Side-chain changes in a nanobody modelled against an IrrE N-terminal-like domain

The target was an IrrE N-terminal-like domain-containing protein from Bacteria candidate phyla.

Target sequence: MPSTNSLLDKLSSQFPELHFVEGNRFHWQPTKKTIQYDLSDTSFDAHLLHEASHAVLKHTSYQRDIDLIKMERDAWEYAKVTLGPQFDVIIPAAIIHNDMDTYRDWLHERSTCPTCKATGLQIQKKLYQCISCRQTWRVNDARICALRRYKIT

Starting nanobody, numbered sequentially along the chain: QVQLQESGGGLVQAGGSLRLSCAASGRTSNIILMGWFRQAPGKEREFVAAIFLEIGERYDADSVKGRFAISRDNAKNTVYLQMNSLKPEDTAVYYCAAIDLVLVDTTSEFEVYWGQGTQVTVSS

Backbone model:
Amino acid sequence: MPSTNSLLDKLSSQFPELHFVEGNRFHWQPTKKTIQYDLSDTSFDAHLLHEASHAVLKHTSYQRDIDLIKMERDAWEYAKVTLGPQFDVIIPAAIIHNDMDTYRDWLHERSTCPTCKATGLQIQKKLYQCISCRQTWRVNDARICALRRYKIT
Amino acid sequence: QVQLQESGGGLVQAGGSLRLSCAASGRTSNIILMGWFRQAPGKEREFVAAIFLEIGERYDADSVKGRFAISRDNAKNTVYLQMNSLKPEDTAVYYCAAIDLVLVDTTSEFEVYWGQGTQVTVSS
């Protein structure tokens, strides 16, 4: 099947309640039922199906960092197994692996205890506690900028 | 509420391998993380490895990185610790841990359930 415009037309027809807007990144906006897409992306079809999968799965907010990992994994699985075959798109495993690695790295950086290096669990939106030494620490919101962590005694 | 059954410990020569198992039973639906700790005589219990059950993300202590691997079988509510290239300093009682997360208002609290431990002895 040909290019990004053909897939975009097919998705718009299949999901008339969804809005597709050109921008500079791929992003699902649940409150506006809007998928932003980036025409310059060399993996356009894969990323478009990924965002469409968030829409079909009705992904909105999440409470814990591990829930975001589940949502991203589930969106990629749905794109690969369901939407890909339906719209005649093959999603290379490397794209999925590389994207999921960014989320896994983000989780590891936030959840590793700064004192004893054991695993921490999120007890509030920006607060972790170590399962071993019980040290607590705050994390900033950033996934795509420098992570900062602050111990709280 | 949560019971942990450990197995697989024993005596092994340095450089050898062992595989520990820990099966969880009881009220396991809220267990989000399982792992292993160890305690050598006269020392504090130390973290060895952990795995998030649903997402499969793994953690290991620096002292065992590259030698130990934690894995899971969610159908059996079981985690495993594959221990390779064992050293005498790995000698300890190994305790399985299961972590239950409870939501309270805008915060979570967690409890740690412990197994009874299995002895690992590494001779030189």

All structures and binding outcomes here were computed, and none was measured experimentally.

The first mutant was I32→V + E57→R. The binder's I32 lay against the target's L121, while its E57 formed a salt bridge with the target's R104 and a hydrogen bond with H108. The mutant was predicted to bind far worse, and no reliable complex emerged. An arginine facing R104 may have turned attraction into repulsion.

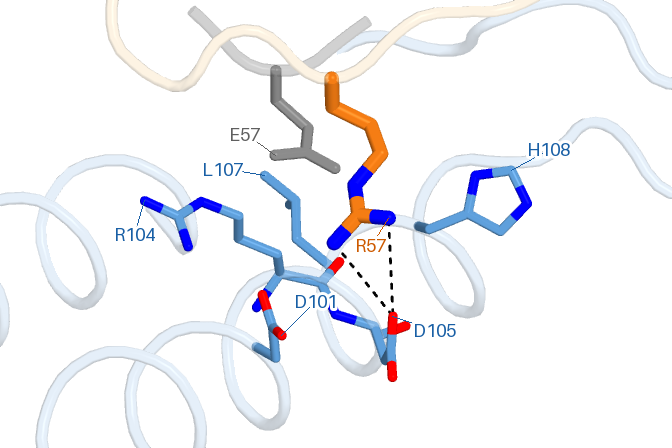
E57→R near target R104 and H108, with the old side chain gray, the new one orange and target residues blue. In every panel, a dashed line is a polar contact in that particular model; the text goes by what most predictions agree on, which may be fewer bonds.

Next came Y59→D + L101→F. Y59 touched the target's H108 and T119 and hydrogen-bonded to S111; L101 met R64. The pair ranked worse. D59 made only a hydrogen bond to T119, and F101 merely grazed Q122, so lost packing at either position could have been responsible.

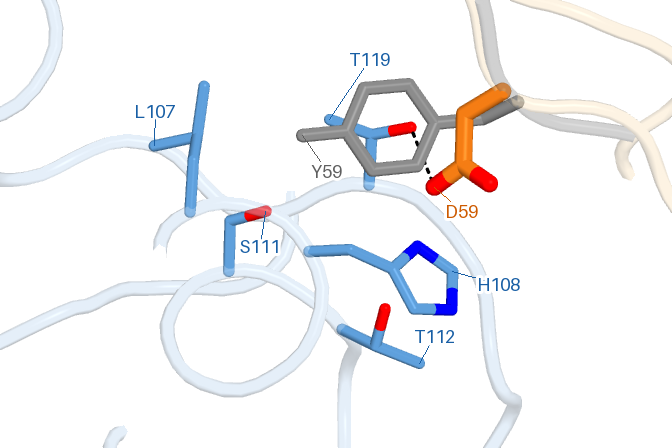
Y59→D beside target H108, S111 and T119.

In I99→F + T107→R, the isoleucine had rested on the target's L121 and I131, and the threonine on Q124. This mutant was predicted to bind better and became the working design. F99 kept the same partners, R107 brushed I123 and Q124, and the binder's L33 and F47 gained contact with L121 and I131, respectively. The ring may have filled this hydrophobic patch more fully, although neither change was tested alone.

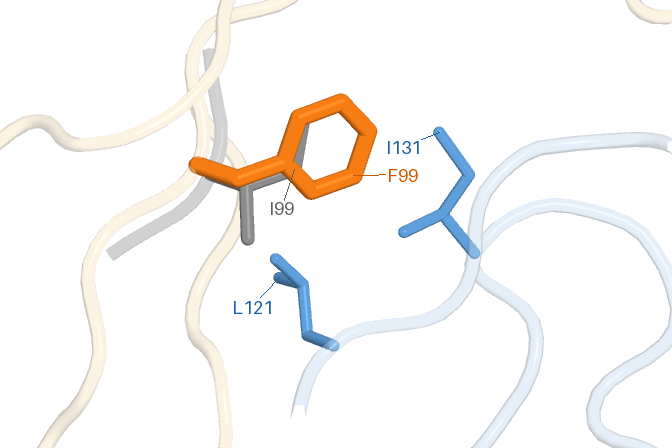
I99→F with target L121 and I131.

I32→L + F110→N altered one contact with the target's L121 and a broader one spanning L121, Q129, I131 and R134. The combination was predicted to be harmful. L32 hardly reached the target, and N110 retained only L121, suggesting that a small polar group covered this strand surface poorly.

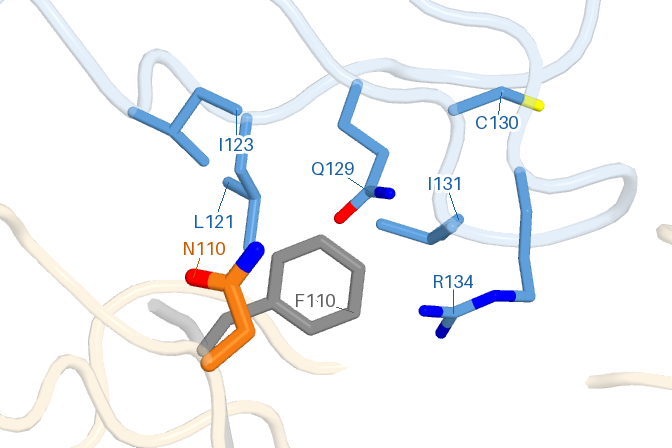
F110→N among target L121, Q129, I131 and R134.

F52→W + F99→M replaced the ring lying among the target's I66, L107, T119 and L121, and the ring over L121 and I131. It ranked far worse, without a dependable binding arrangement. Tryptophan may have been too bulky, or methionine a poor substitute for the rigid ring.

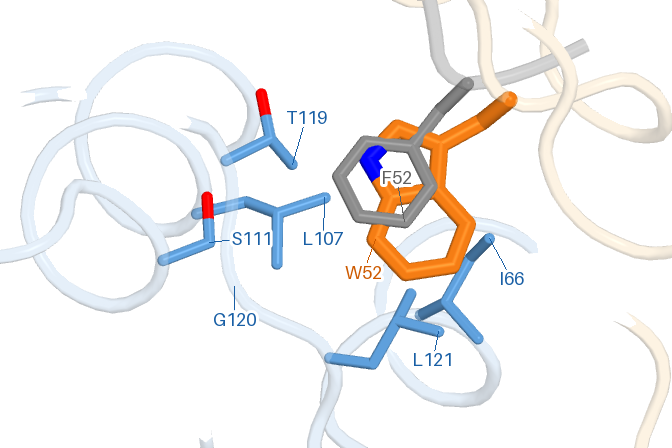
F52→W near target I66, L107, T119 and L121.

F52→I + Y59→K removed the same ring at 52, along with the tyrosine serving the target's H108, S111 and T119. The changes were predicted to be harmless. I52 touched only I66, while K59 preserved the tyrosine's contacts and added T112. Lysine's long stem and polar tip apparently did similar work, but the working design was retained.

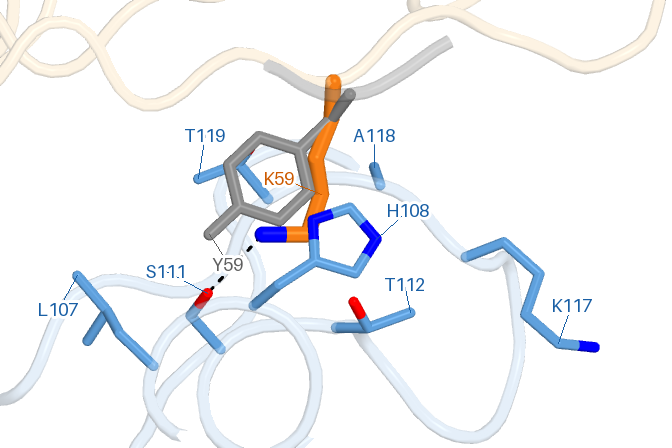
Y59→K beside target H108, S111, T112 and T119.

F52→V + E54→Q paired another smaller residue at 52 with neutralization of E54, which then formed salt bridges with the target's K70 and R73. The ranking was essentially unchanged. V52 still met I66 and Q54 lay against K70, so neither the ring nor the charge seemed essential.

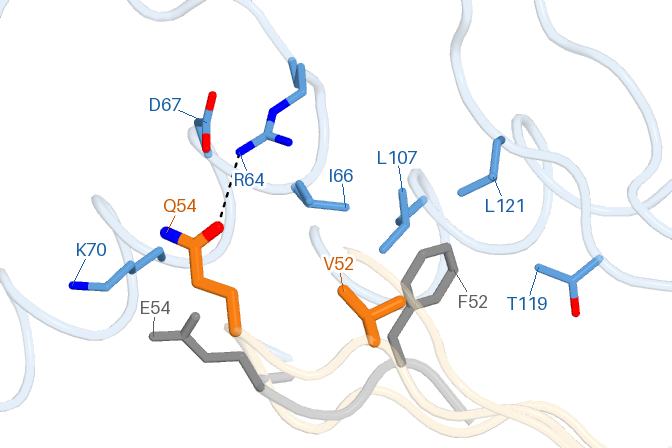
F52→V + E54→Q near target I66, K70 and L121.

In L33→W + I55→Y, the old leucine touched the target's T119, L121 and I131, and the isoleucine touched I66 and I69. Predicted binding was far worse, and the nanobody could not be placed with confidence. Either large ring may have crowded a site suited to an aliphatic chain.

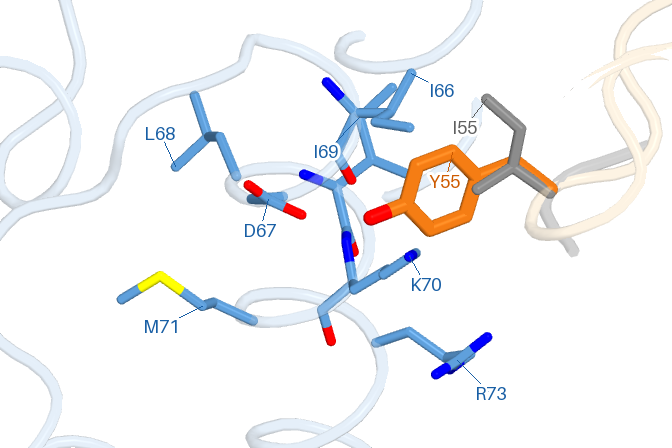
I55→Y, overlaid on the working design's pose, near target I66 and I69.

L33→Y + I55→L changed the same strand and helix contacts. This mutant also ranked far worse and gave no trustworthy complex. Because the change at 55 was conservative, the ring at 33 was the likelier culprit, though branching at 55 could also have mattered.

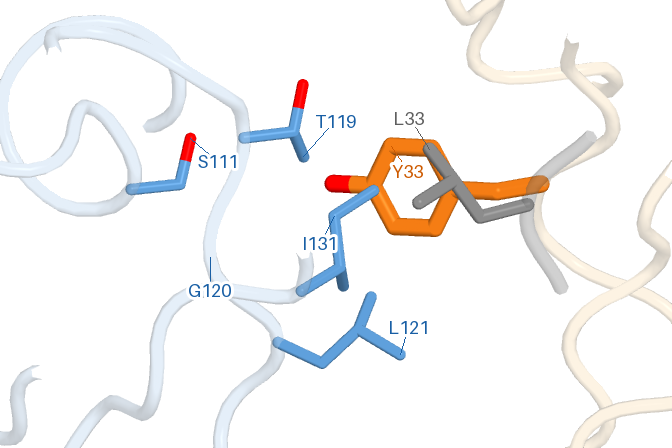
L33→Y near target T119, L121 and I131.

I32→L + I55→N replaced the isoleucines facing the target's L121 and its I66 and I69, respectively. The pair was predicted to be very harmful, leaving the binding geometry uncertain. An amide would plausibly suit the two helix isoleucines poorly, but L32 had also appeared in an earlier unfavorable mutant.

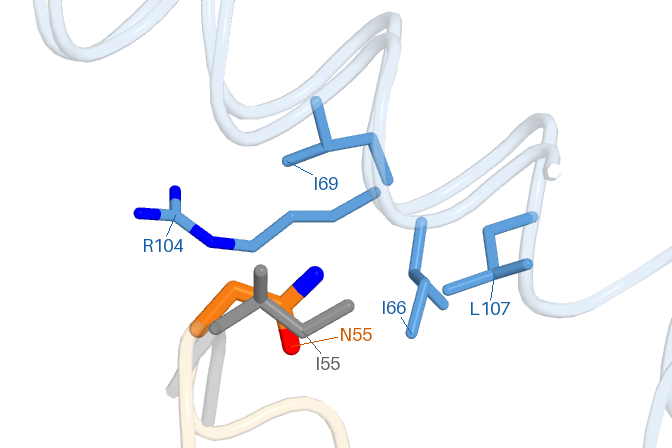
I55→N, overlaid on the working design's pose, near target I66 and I69.

L33→M + F110→I concerned residues that shared the target's L121 and I131, with L33 also touching T119 and F110 reaching Q129 and R134. The mutant ranked better and became the working design. M33 kept the leucine's partners, while I110 met L121, I123 and Q129. Flexible methionine and compact isoleucine may have fitted the strands better, but their contributions were not separated.

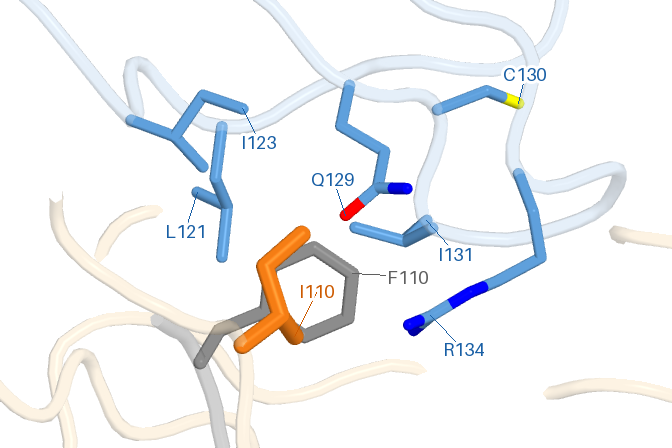
F110→I among target L121, I123, Q129 and I131.

L101→T + I110→F replaced a leucine now touching the target's L121 and restored the ring where isoleucine met L121, I123 and Q129. It was predicted to bind worse. T101 made only glancing contact, and F110 exchanged I123 for C130 and I131. This was consistent with a preference for aliphatic residues at either position.

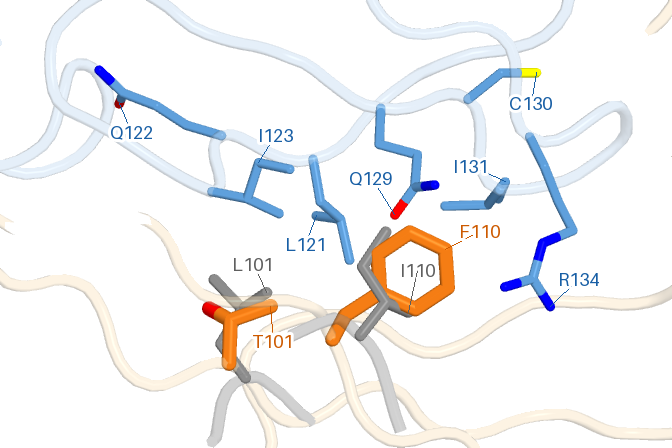
L101→T + I110→F near target L121, I123, Q129 and I131.

In I32→A + S108→N, I32 had only skimmed the target's R64 and L121, while S108 touched I123 and shared a backbone hydrogen bond with it. The changes were predicted to be harmless. A32 reached L121, and N108 kept both interactions with I123, as expected for a bond that needs no particular side chain. The working design stayed unchanged.

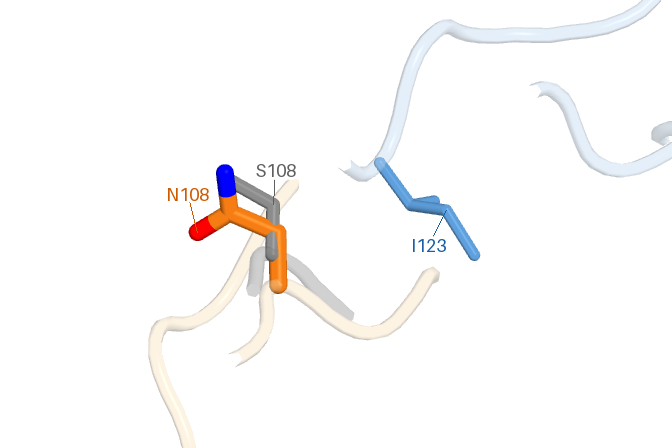
S108→N beside target I123.

F99→I + R107→Y altered the ring over the target's L121 and I131 and the arginine now against I123. This mutant ranked far worse. I99 kept the same partners and Y107 met Q124, but the binder's M33 lost I131 and its F47 lost T119. F99 may have supported neighboring contacts, although the loss of R107 could also explain the result.

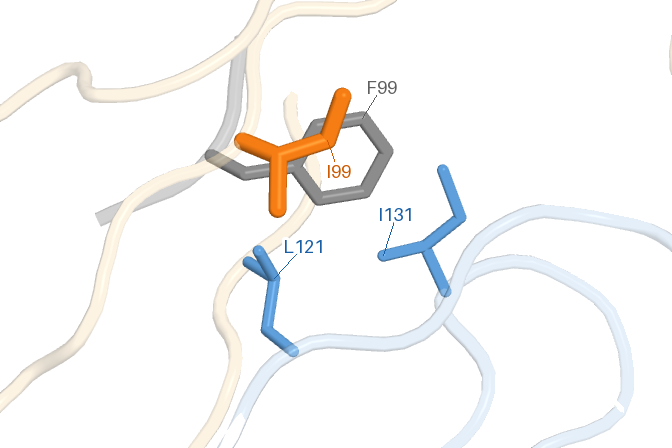
F99→I with target L121 and I131.

Y59→N + L101→V shortened the tyrosine at the target's H108, S111 and T119 and the leucine at L121. Predicted binding was about the same. N59 kept H108 and hydrogen-bonded to T119 and the K117 backbone, while V101 touched L121 and I123. These new contacts probably offset the lost bulk.

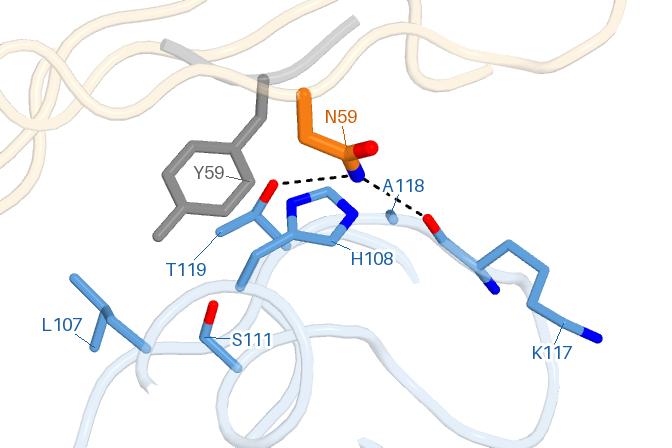
Y59→N near target H108, K117 and T119.

E57→I + S108→N changed the glutamate that touched the target's R104 and hydrogen-bonded to H108, and the serine at I123. The mutant ranked level with the working design. I57 lay against the target's R104, L107 and H108, and N108 still touched I123, though without the backbone bond. Nonpolar packing evidently could replace the acid at 57.

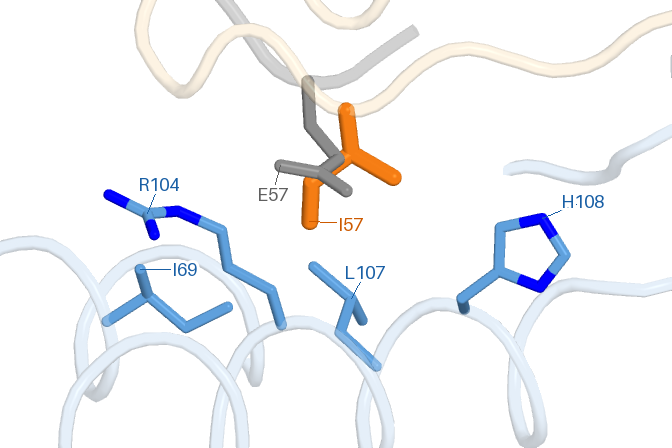
E57→I beside target R104, L107 and H108.

I32→V + I110→K replaced a marginal contact with the target's R64 and L121, and the isoleucine on L121, I123 and Q129. The pair was predicted to be very harmful. V32 touched I66 and L121, while K110 kept only L121 and brought its positive charge near R134. Repulsion and lost packing were likely causes, although V32 was never tested alone.

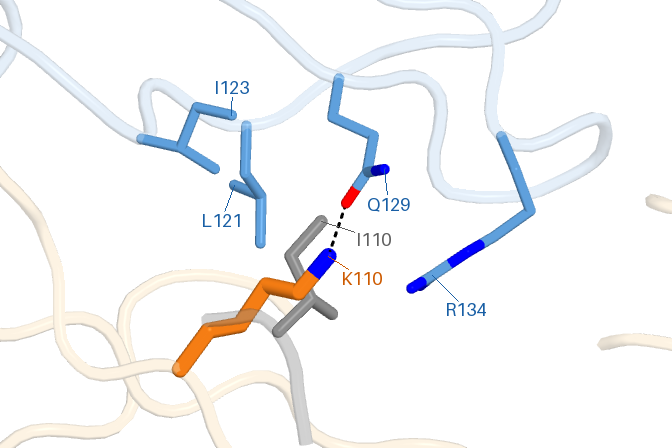
I110→K near target L121, I123, Q129 and R134.

In F52→L + S108→N, the ring had touched the target's I66, L107 and L121, and the serine had bonded through its backbone to I123. The mutant was predicted to bind better and was kept. L52 only lightly touched the same residues, N108 hydrogen-bonded to the I123 backbone, and the binder's E57 regained its salt bridge with R104. Earlier neutral mutants containing N108 pointed tentatively to L52, but the contacts did not clearly explain the gain.

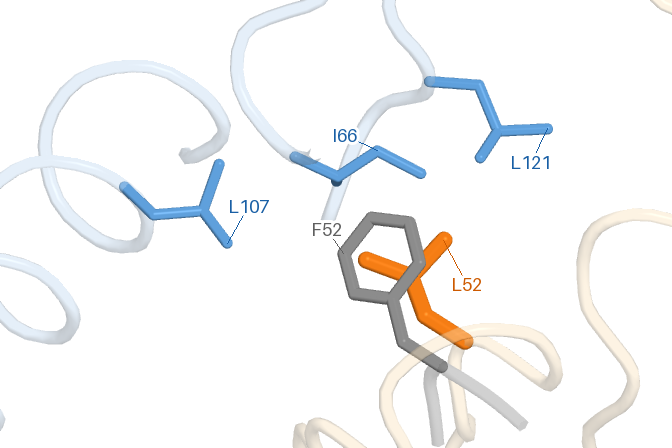
F52→L among target I66, L107 and L121.

This was the best design overall. It carried L33→M + F52→L + I99→F + T107→R + S108→N + F110→I and ranked far better than the start, with a confidently modelled interface.

Final sequence: QVQLQESGGGLVQAGGSLRLSCAASGRTSNIIMMGWFRQAPGKEREFVAAILLEIGERYDADSVKGRFAISRDNAKNTVYLQMNSLKPEDTAVYYCAAFDLVLVDTRNEIEVYWGQGTQVTVSS

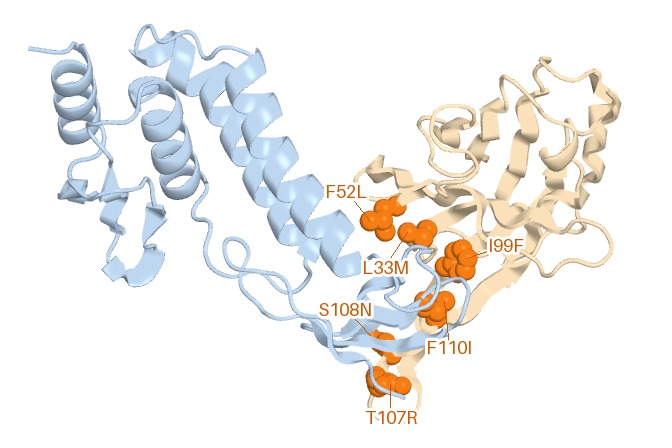
The final complex, with the target pale blue, the binder pale orange and side chains that differ from the start as orange spheres.

The predictions favored hydrophobic coverage of the target's strands around L121 and I131, with methionine at binder position 33, phenylalanine at 99 and isoleucine at 110. The framework's F37 and F47, never varied, completed this surface, while binder residues 101 and 108 held the target's I123. On the helical side, the predictions favored keeping the binder's I55 against I66 and I69, with a modest aliphatic residue at 52. Its E54 and E57 complemented the target's K70 and R104, yet neutral replacements were tolerated, and position 59 accepted tyrosine, lysine or asparagine near the target's H108 and T119.

Because changes came in pairs, the cautions are inferences. The predictions argued against aromatic rings at binder position 33, tryptophan at 52, replacing I55 or F99, aspartate at 59 and polar residues at 110, and especially against positive charges at 57 or 110, facing the target's R104 and R134.